Designing a nanobody against a Paenibacillus NUDIX hydrolase

A glutamate sits on a short helix at the centre of this site, with a second glutamate beside it and a loop and strands on either side. The target is a NUDIX hydrolase from Paenibacillus, and the binder is a nanobody of 117 residues. Every structure and outcome here is computed, and none has been measured.

Target sequence: MKHMLASGLVIRDGRFLMVKQNKHGRIFWNFPGGHIEQGEIPEEACIREIEEETGYRVSIEECVSASPGKHVFIARIISGNMKLEDKLLDIAWVSESEEEKWDNKTLEILEKYKAFMDNRNEQ

Starting binder: QVQLQESGGGLVQPGGSLRLSCAASGSSISDKVMGWYRQAPGKQRELVAAISQFGSTVYADSVKGRFTISRDNAKNTVYLQMNSLKPEDTAVYYCTARRLLSPLAYWGQGTQVTVSS

The two are predicted to dock like this:
Amino acid sequence: MKHMLASGLVIRDGRFLMVKQNKHGRIFWNFPGGHIEQGEIPEEACIREIEEETGYRVSIEECVSASPGKHVFIARIISGNMKLEDKLLDIAWVSESEEEKWDNKTLEILEKYKAFMDNRNEQ
Amino acid sequence: QVQLQESGGGLVQPGGSLRLSCAASGSSISDKVMGWYRQAPGKQRELVAAISQFGSTVYADSVKGRFTISRDNAKNTVYLQMNSLKPEDTAVYYCTARRLLSPLAYWGQGTQVTVSS
Repeated sequence: MKHMLASGLVIRDGRFLMVKQNKHGRIFWNFPGGHIEQGEIPEEACIREIEEETGYRVSIEECVSASPGKHVFIARIISGNMKLEDKLLDIAWVSESEEEKWDNKTLEILEKYKAFMDNRNEQ
Repeated sequence: QVQLQESGGGLVQPGGSLRLSCAASGSSISDKVMGWYRQAPGKQRELVAAISQFGSTVYADSVKGRFTISRDNAKNTVYLQMNSLKPEDTAVYYCTARRLLSPLAYWGQGTQVTVSS
């Protein structure tokens, strides 16, 4: 079965909430998120994963993309305090200018976000 | 307060198709998660499919590839297209509406679907 993933873009003052991961020795920054559990609505998976990974409770504001295998949402913090999940290495509010914290996957998501925001303004 | 009315149930032969509709009134479904549950005699009620206000869907494994949930917010209506029906799909089907993460849902009265020769 293909994995279904949900990730959240939490933006504050032009910066994105990101977490630092170690996956099989590869260390990289990513948006908070994870696998959608069986029977779970992708938005609910996004909310659950963000709370688990960052300590923040969020609400979903928009769906940026819903491609096969991955859903990306814009989410807003409604409560909680920053608390990094034990298995993660770091958490930060990351700007676009911190080039070392971005990779091809997160840059692709950033481009989808920008395209989404541009289309909203034209509507 | 939203009120939900299901329609489209009935008797169908195995392999056949039915389309259930759920008309909502009292408030808009545009900000709600809409769902279909079913309950067969002697069994617990189970989720069949749900669709979020953003269009995300989830299906029970037993219906994946055969059933499709959809919504038409302009008509305040949710649909369940049921194809390749099997006798084990026989149940009362209920439409539901809830806000995301809410434990409280509004429920319709149910519509009977019977798959039998």

Numbering runs sequentially along each chain rather than by an antibody scheme. Each design modifies the best design so far and is compared with it, and a change is kept only where stated.

We begin with S52D in CDR2, where the binder's Ser52 hydrogen-bonds to that central glutamate, the target's Glu43. How should this design rank against the starting binder?

Prediction: Below it. No reliable pose emerges, so new contacts cannot be read. Aspartate probably brings a negative charge too near Glu43.

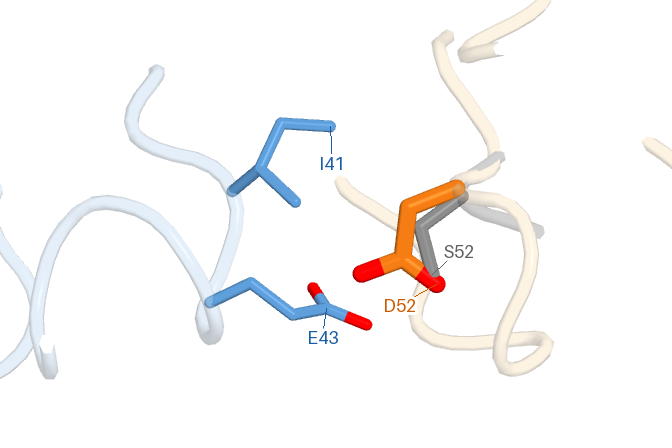
S52D laid onto the earlier pose near Ile41 and Glu43, with the old side chain gray, the new one orange and target residues blue. Here and below, any dashes link polar atoms that lie close in one sampled model; the description keeps to bonds found in a majority of the models.

S52G and S56T alter two CDR2 serines. Both hydrogen-bond to the target's Glu43, and Ser56 also rests on its Pro42. How would you rate the pair for binding?

Prediction: Neutral, most likely. Gly52 only grazes the target, while Thr56 keeps its hydrogen bond and packs against the target's Pro42, Glu43 and His71. The bond from position 52 seems dispensable, at least alongside threonine.

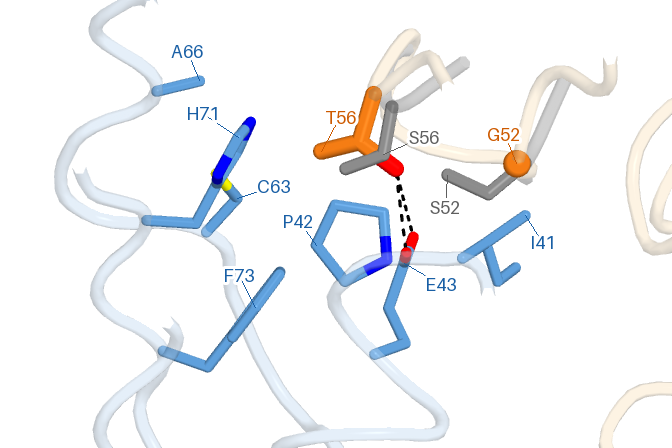
S52G and S56T near the target's Ile41, Pro42, Glu43 and His71.

In CDR3, L100R and L101F replace two leucines. Leu100 lies against the target's Glu43 and Glu44, and Leu101 against Glu44 and Ile47. Do these changes make the binder stickier?

Prediction: No, less sticky. The model finds no dependable pose. Arginine might seem suited to glutamates, but either larger side chain could crowd the helix, and their effects cannot be separated.

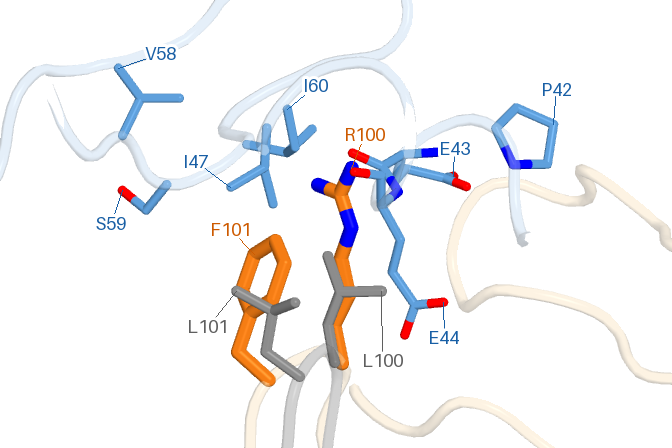
L100R and L101F laid onto the earlier pose near the target's Glu43, Glu44 and Ile47.

T57L changes a CDR2 threonine that just brushes the target's Pro42. Does it weaken or strengthen the grip?

Prediction: Neither, the grip is essentially unchanged. Leucine also only brushes Pro42, so its greasy surface probably finds little to cover.

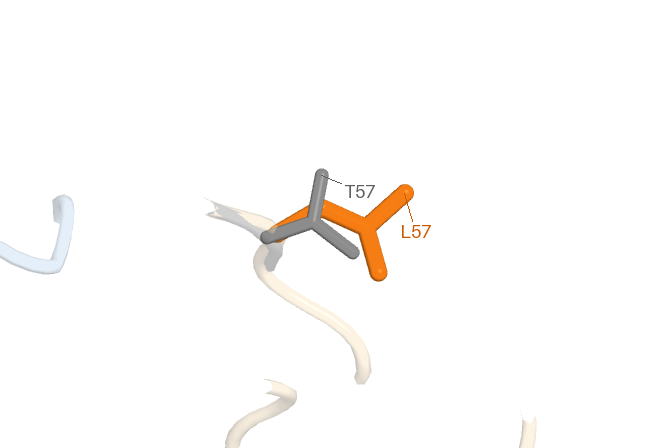
T57L, with no target residue close enough to be drawn.

L101N puts a polar amide in place of the leucine lying on the target's Glu44 and Ile47. Where should this design rank?

Prediction: Above the starting binder, so L101N is carried forward. Asn101 hydrogen-bonds to Glu44 through the backbone, and the binder's Leu100 now reaches the target's Ile47. Shedding bulk may let the loop settle against the helix.

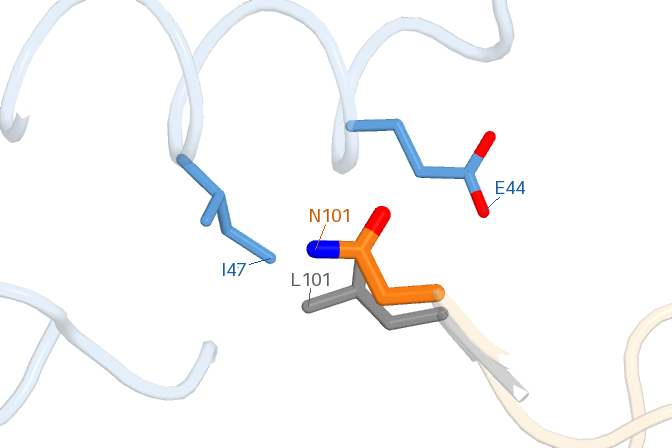
L101N beside the target's Glu44 and Ile47.

N101G removes the side chain from the residue making that backbone bond to Glu44. How would you rate it?

Prediction: Neutral, most likely, and Asn101 stays. Glycine makes the same bond, and the binder's Leu100 adds contact with the target's Ile41. This suggests that the backbone matters here more than the amide.

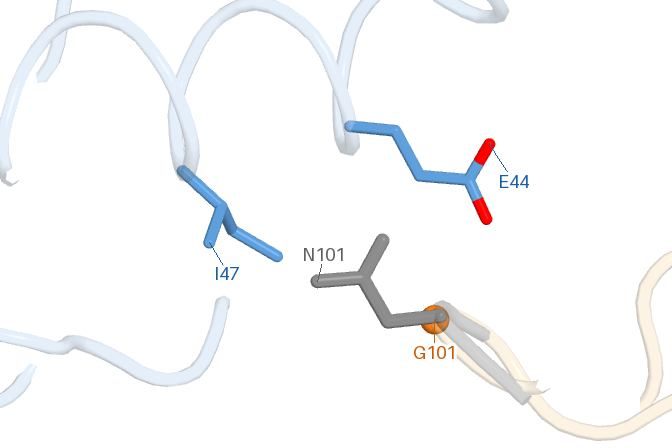
N101G beside the target's Glu44 and Ile47.

S56N comes with L104P in CDR3. Ser56 rests on the target's Pro42 and bonds to Glu43, while Leu104 has no lasting contact. Is the binder stickier with these changes?

Prediction: Yes, stickier, and both are kept. Asn56 retains the serine's contacts and also packs against Glu43, though the binder's Leu47 leaves the target's Gly39 and Leu100 leaves its Ile47. Pro104 stays off the target. A closer fit at 56 or a stiffer CDR3 could explain the gain.

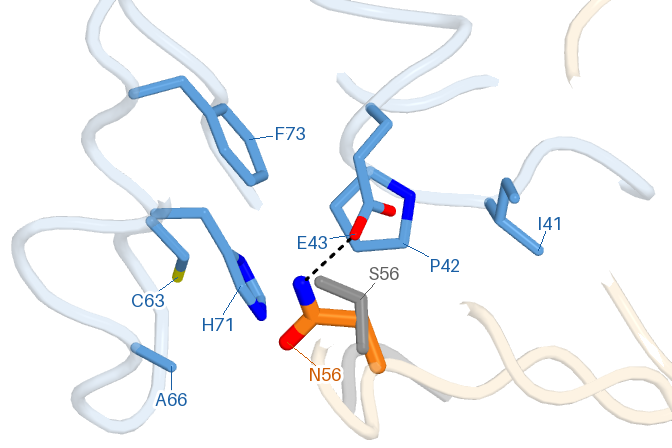
S56N among the target's Pro42, Glu43, His71 and Phe73.

V58A trims a CDR2 valine that lies along the target's Gly39, Glu40 and Ile41. What happens to the grip?

Prediction: It strengthens, and V58A joins the best design so far. Alanine touches all three residues, and the binder's framework Asp61 now packs against the target's Gln38. A lone methyl group probably lets this loop of the target come closer.

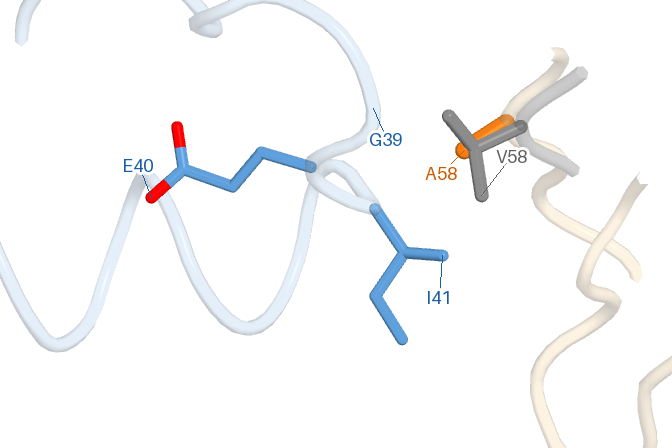
V58A against the target's Gly39, Glu40 and Ile41.

S28D adds a negative charge in CDR1, where Ser28 has no regular contact with the target. How should it rank?

Prediction: Level with the best design so far. Asp28 makes no regular contact either, and is presumably too distant to feel the glutamates.

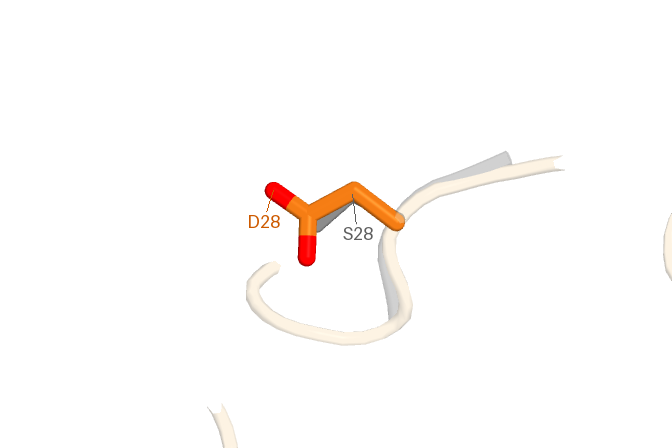
S28D, with no target residue near enough to show.

F54S swaps a CDR2 aromatic ring for a small hydroxyl side chain. Phe54 packs against the target's Glu43, Ile60, Glu62 and Cys63. How would you rate this change?

Prediction: Very harmful, most likely. Ser54 scarcely reaches Glu43, and other contacts go too, including the hydrogen bond from the binder's Asp61 to the target's Gln38. The ring appears to anchor the interface by filling the space between helix and strand.

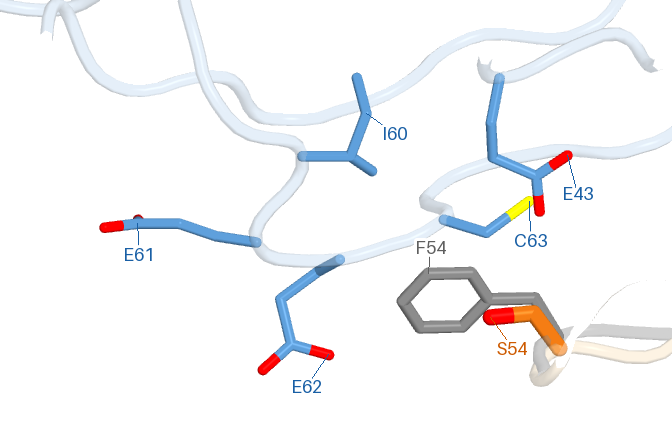
F54S near the target's Glu43, Ile60, Glu62 and Cys63.

K32F in CDR1 and G55R in CDR2 replace residues with no persistent target contact. Do they make the binder stickier?

Prediction: No, about equally sticky. Neither new side chain engages the target, so an added arginine seems to achieve little without a partner.

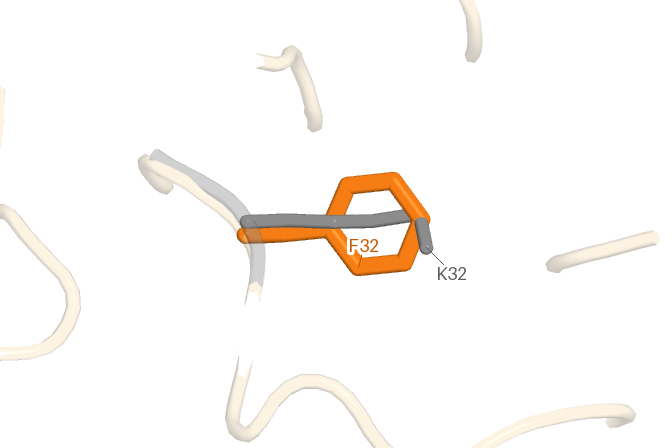
K32F, with no target residue within drawing range.

N56S and A58N come together. Asn56 packs on the target's Pro42 and Glu43 and bonds to the latter, while Ala58 lies along Gly39, Glu40 and Ile41. Does the grip weaken or strengthen?

Prediction: It weakens. Ser56 keeps the bond but packs only on Pro42, and Asn58 holds only Ile41. The binder's Asp61 also loses the target's Gln38. Asparagine may be too large or polar for position 58, but the return to serine could share the cost.

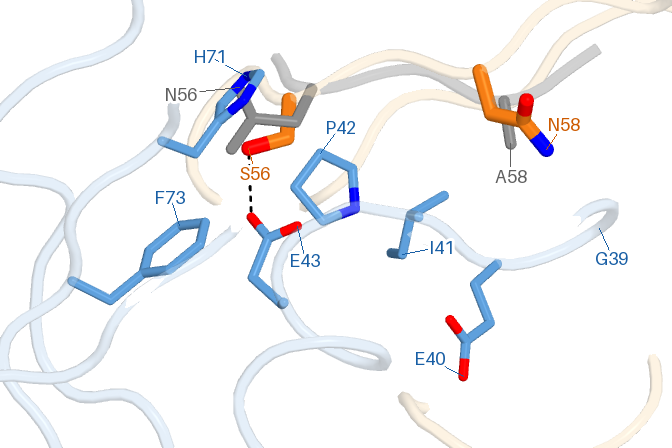
N56S and A58N along the target's Gly39, Glu40, Ile41, Pro42 and Glu43.

K32F now appears alone, replacing the lysine that has no lasting hold on the target. Where should it rank?

Prediction: Level with the best design so far. The ring again finds no partner, consistent with a position outside the interface.

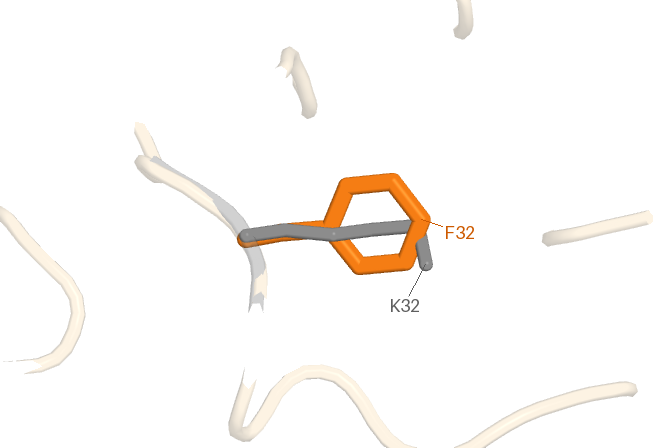
K32F alone, with no target residue close enough to be drawn.

F54L is paired with R98V. Phe54 sits against the target's Glu43, Ile60, Glu62 and Cys63, and Arg98 in CDR3 forms a salt bridge with its Glu44. How would you rate the pair?

Prediction: Very harmful, most likely. No trustworthy pose is found. Leucine offers less surface than the ring and valine cannot form a salt bridge, so either or both could be responsible.

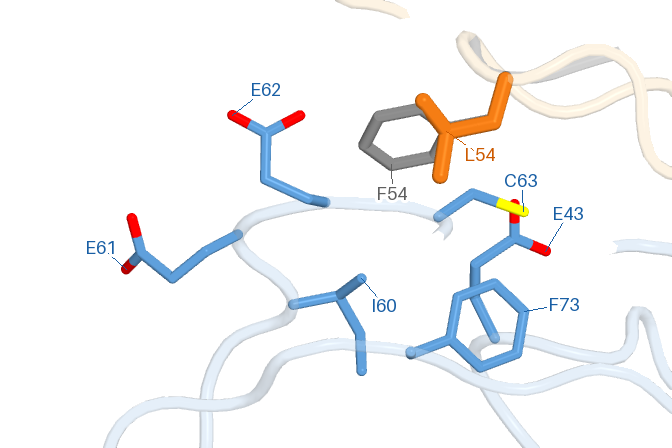
F54L laid onto the earlier pose near the target's Glu43, Ile60, Glu62 and Cys63.

N56D turns the amide that rests on the target's Pro42 and bonds to Glu43 into a carboxylate. Is the binder stickier for it?

Prediction: No, far less sticky. Asp56 still packs against both residues and gains a hydrogen bond to the target's His71, but it loses the bond to Glu43 and puts a like charge beside it. With the shape nearly unchanged, repulsion and the lost donor are the likely causes.

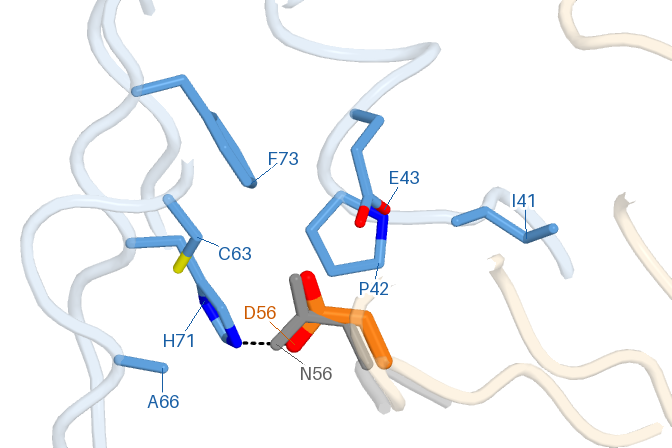
N56D near the target's Pro42, Glu43 and His71.

P103K replaces a CDR3 proline that makes no consistent target contact. What happens to the grip?

Prediction: It is essentially unchanged. Lys103 also stays clear of the target, so its charge probably goes unused.

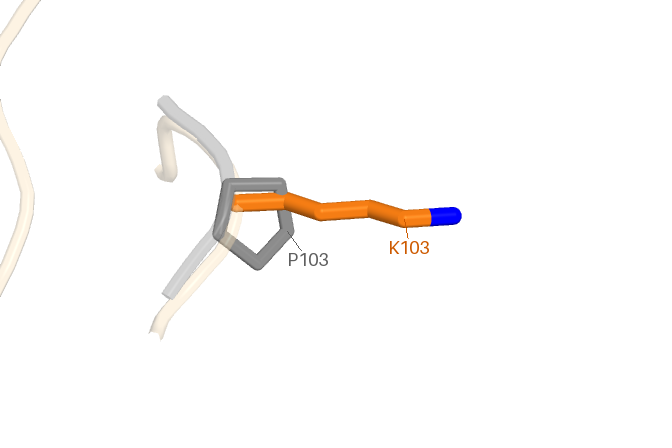
P103K, with no target residue near enough to show.

A50V and N56Y enlarge two CDR2 residues. Ala50 grazes the target's Ile41, and Asn56 rests on Pro42 and Glu43, hydrogen-bonding to the glutamate. How should this design rank?

Prediction: Far below the best design so far. Val50 packs on Ile41, and Tyr56 spreads over the target's Pro42, Cys63, Ala66, His71 and Phe73. Yet the bond from position 56 to Glu43 disappears, and the binder's Ala58 loses the target's Glu40 and Ile41. Bulk at either position may push CDR2 out of place.

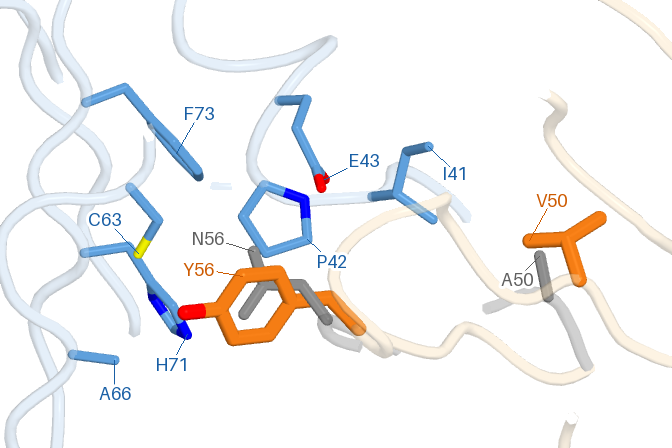
A50V and N56Y among the target's Ile41, Pro42, Cys63, Ala66, His71 and Phe73.

The best design overall carries S56N, V58A, L101N and L104P. It is predicted to bind far better than the starting binder, with a confidently modelled interface.

Final binder: QVQLQESGGGLVQPGGSLRLSCAASGSSISDKVMGWYRQAPGKQRELVAAISQFGNTAYADSVKGRFTISRDNAKNTVYLQMNSLKPEDTAVYYCTARRLNSPPAYWGQGTQVTVSS

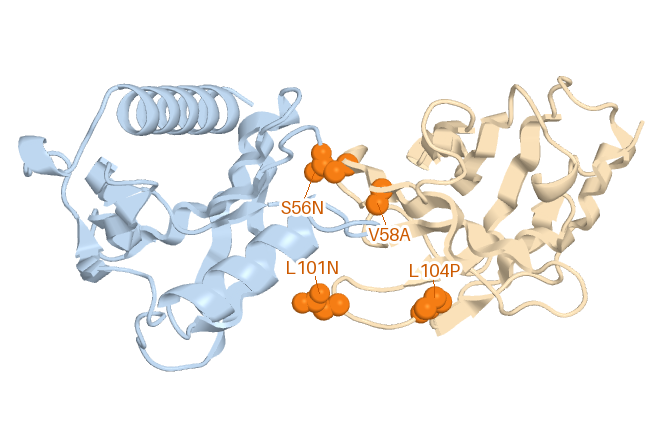
The whole final complex, with the target pale blue, the binder pale orange and side chains that differ from the start as orange spheres.

What does this target want? Around its Glu43, the predictions favor the binder's Phe54 ring against the neighbouring strand and compact, uncharged hydrogen-bond donors such as Ser52 and Asn56. Along the loop from Gln38 to Ile41, they favor a small alanine at binder position 58, with Val33, the Tyr59 backbone and Asp61 adding contacts.

At the target's Glu44, the predictions favor asparagine or glycine at binder position 101, bonding through the backbone. The Arg98 salt bridge and the nonpolar packing of Leu100 look worth keeping, though neither was changed alone. The predictions argue against negative charge at 52 or 56, against shrinking Phe54, and against enlarging 50 and 56, or 100 and 101, together. The changes tried at 28, 32, 55, 57 and 103 offer no predicted gain.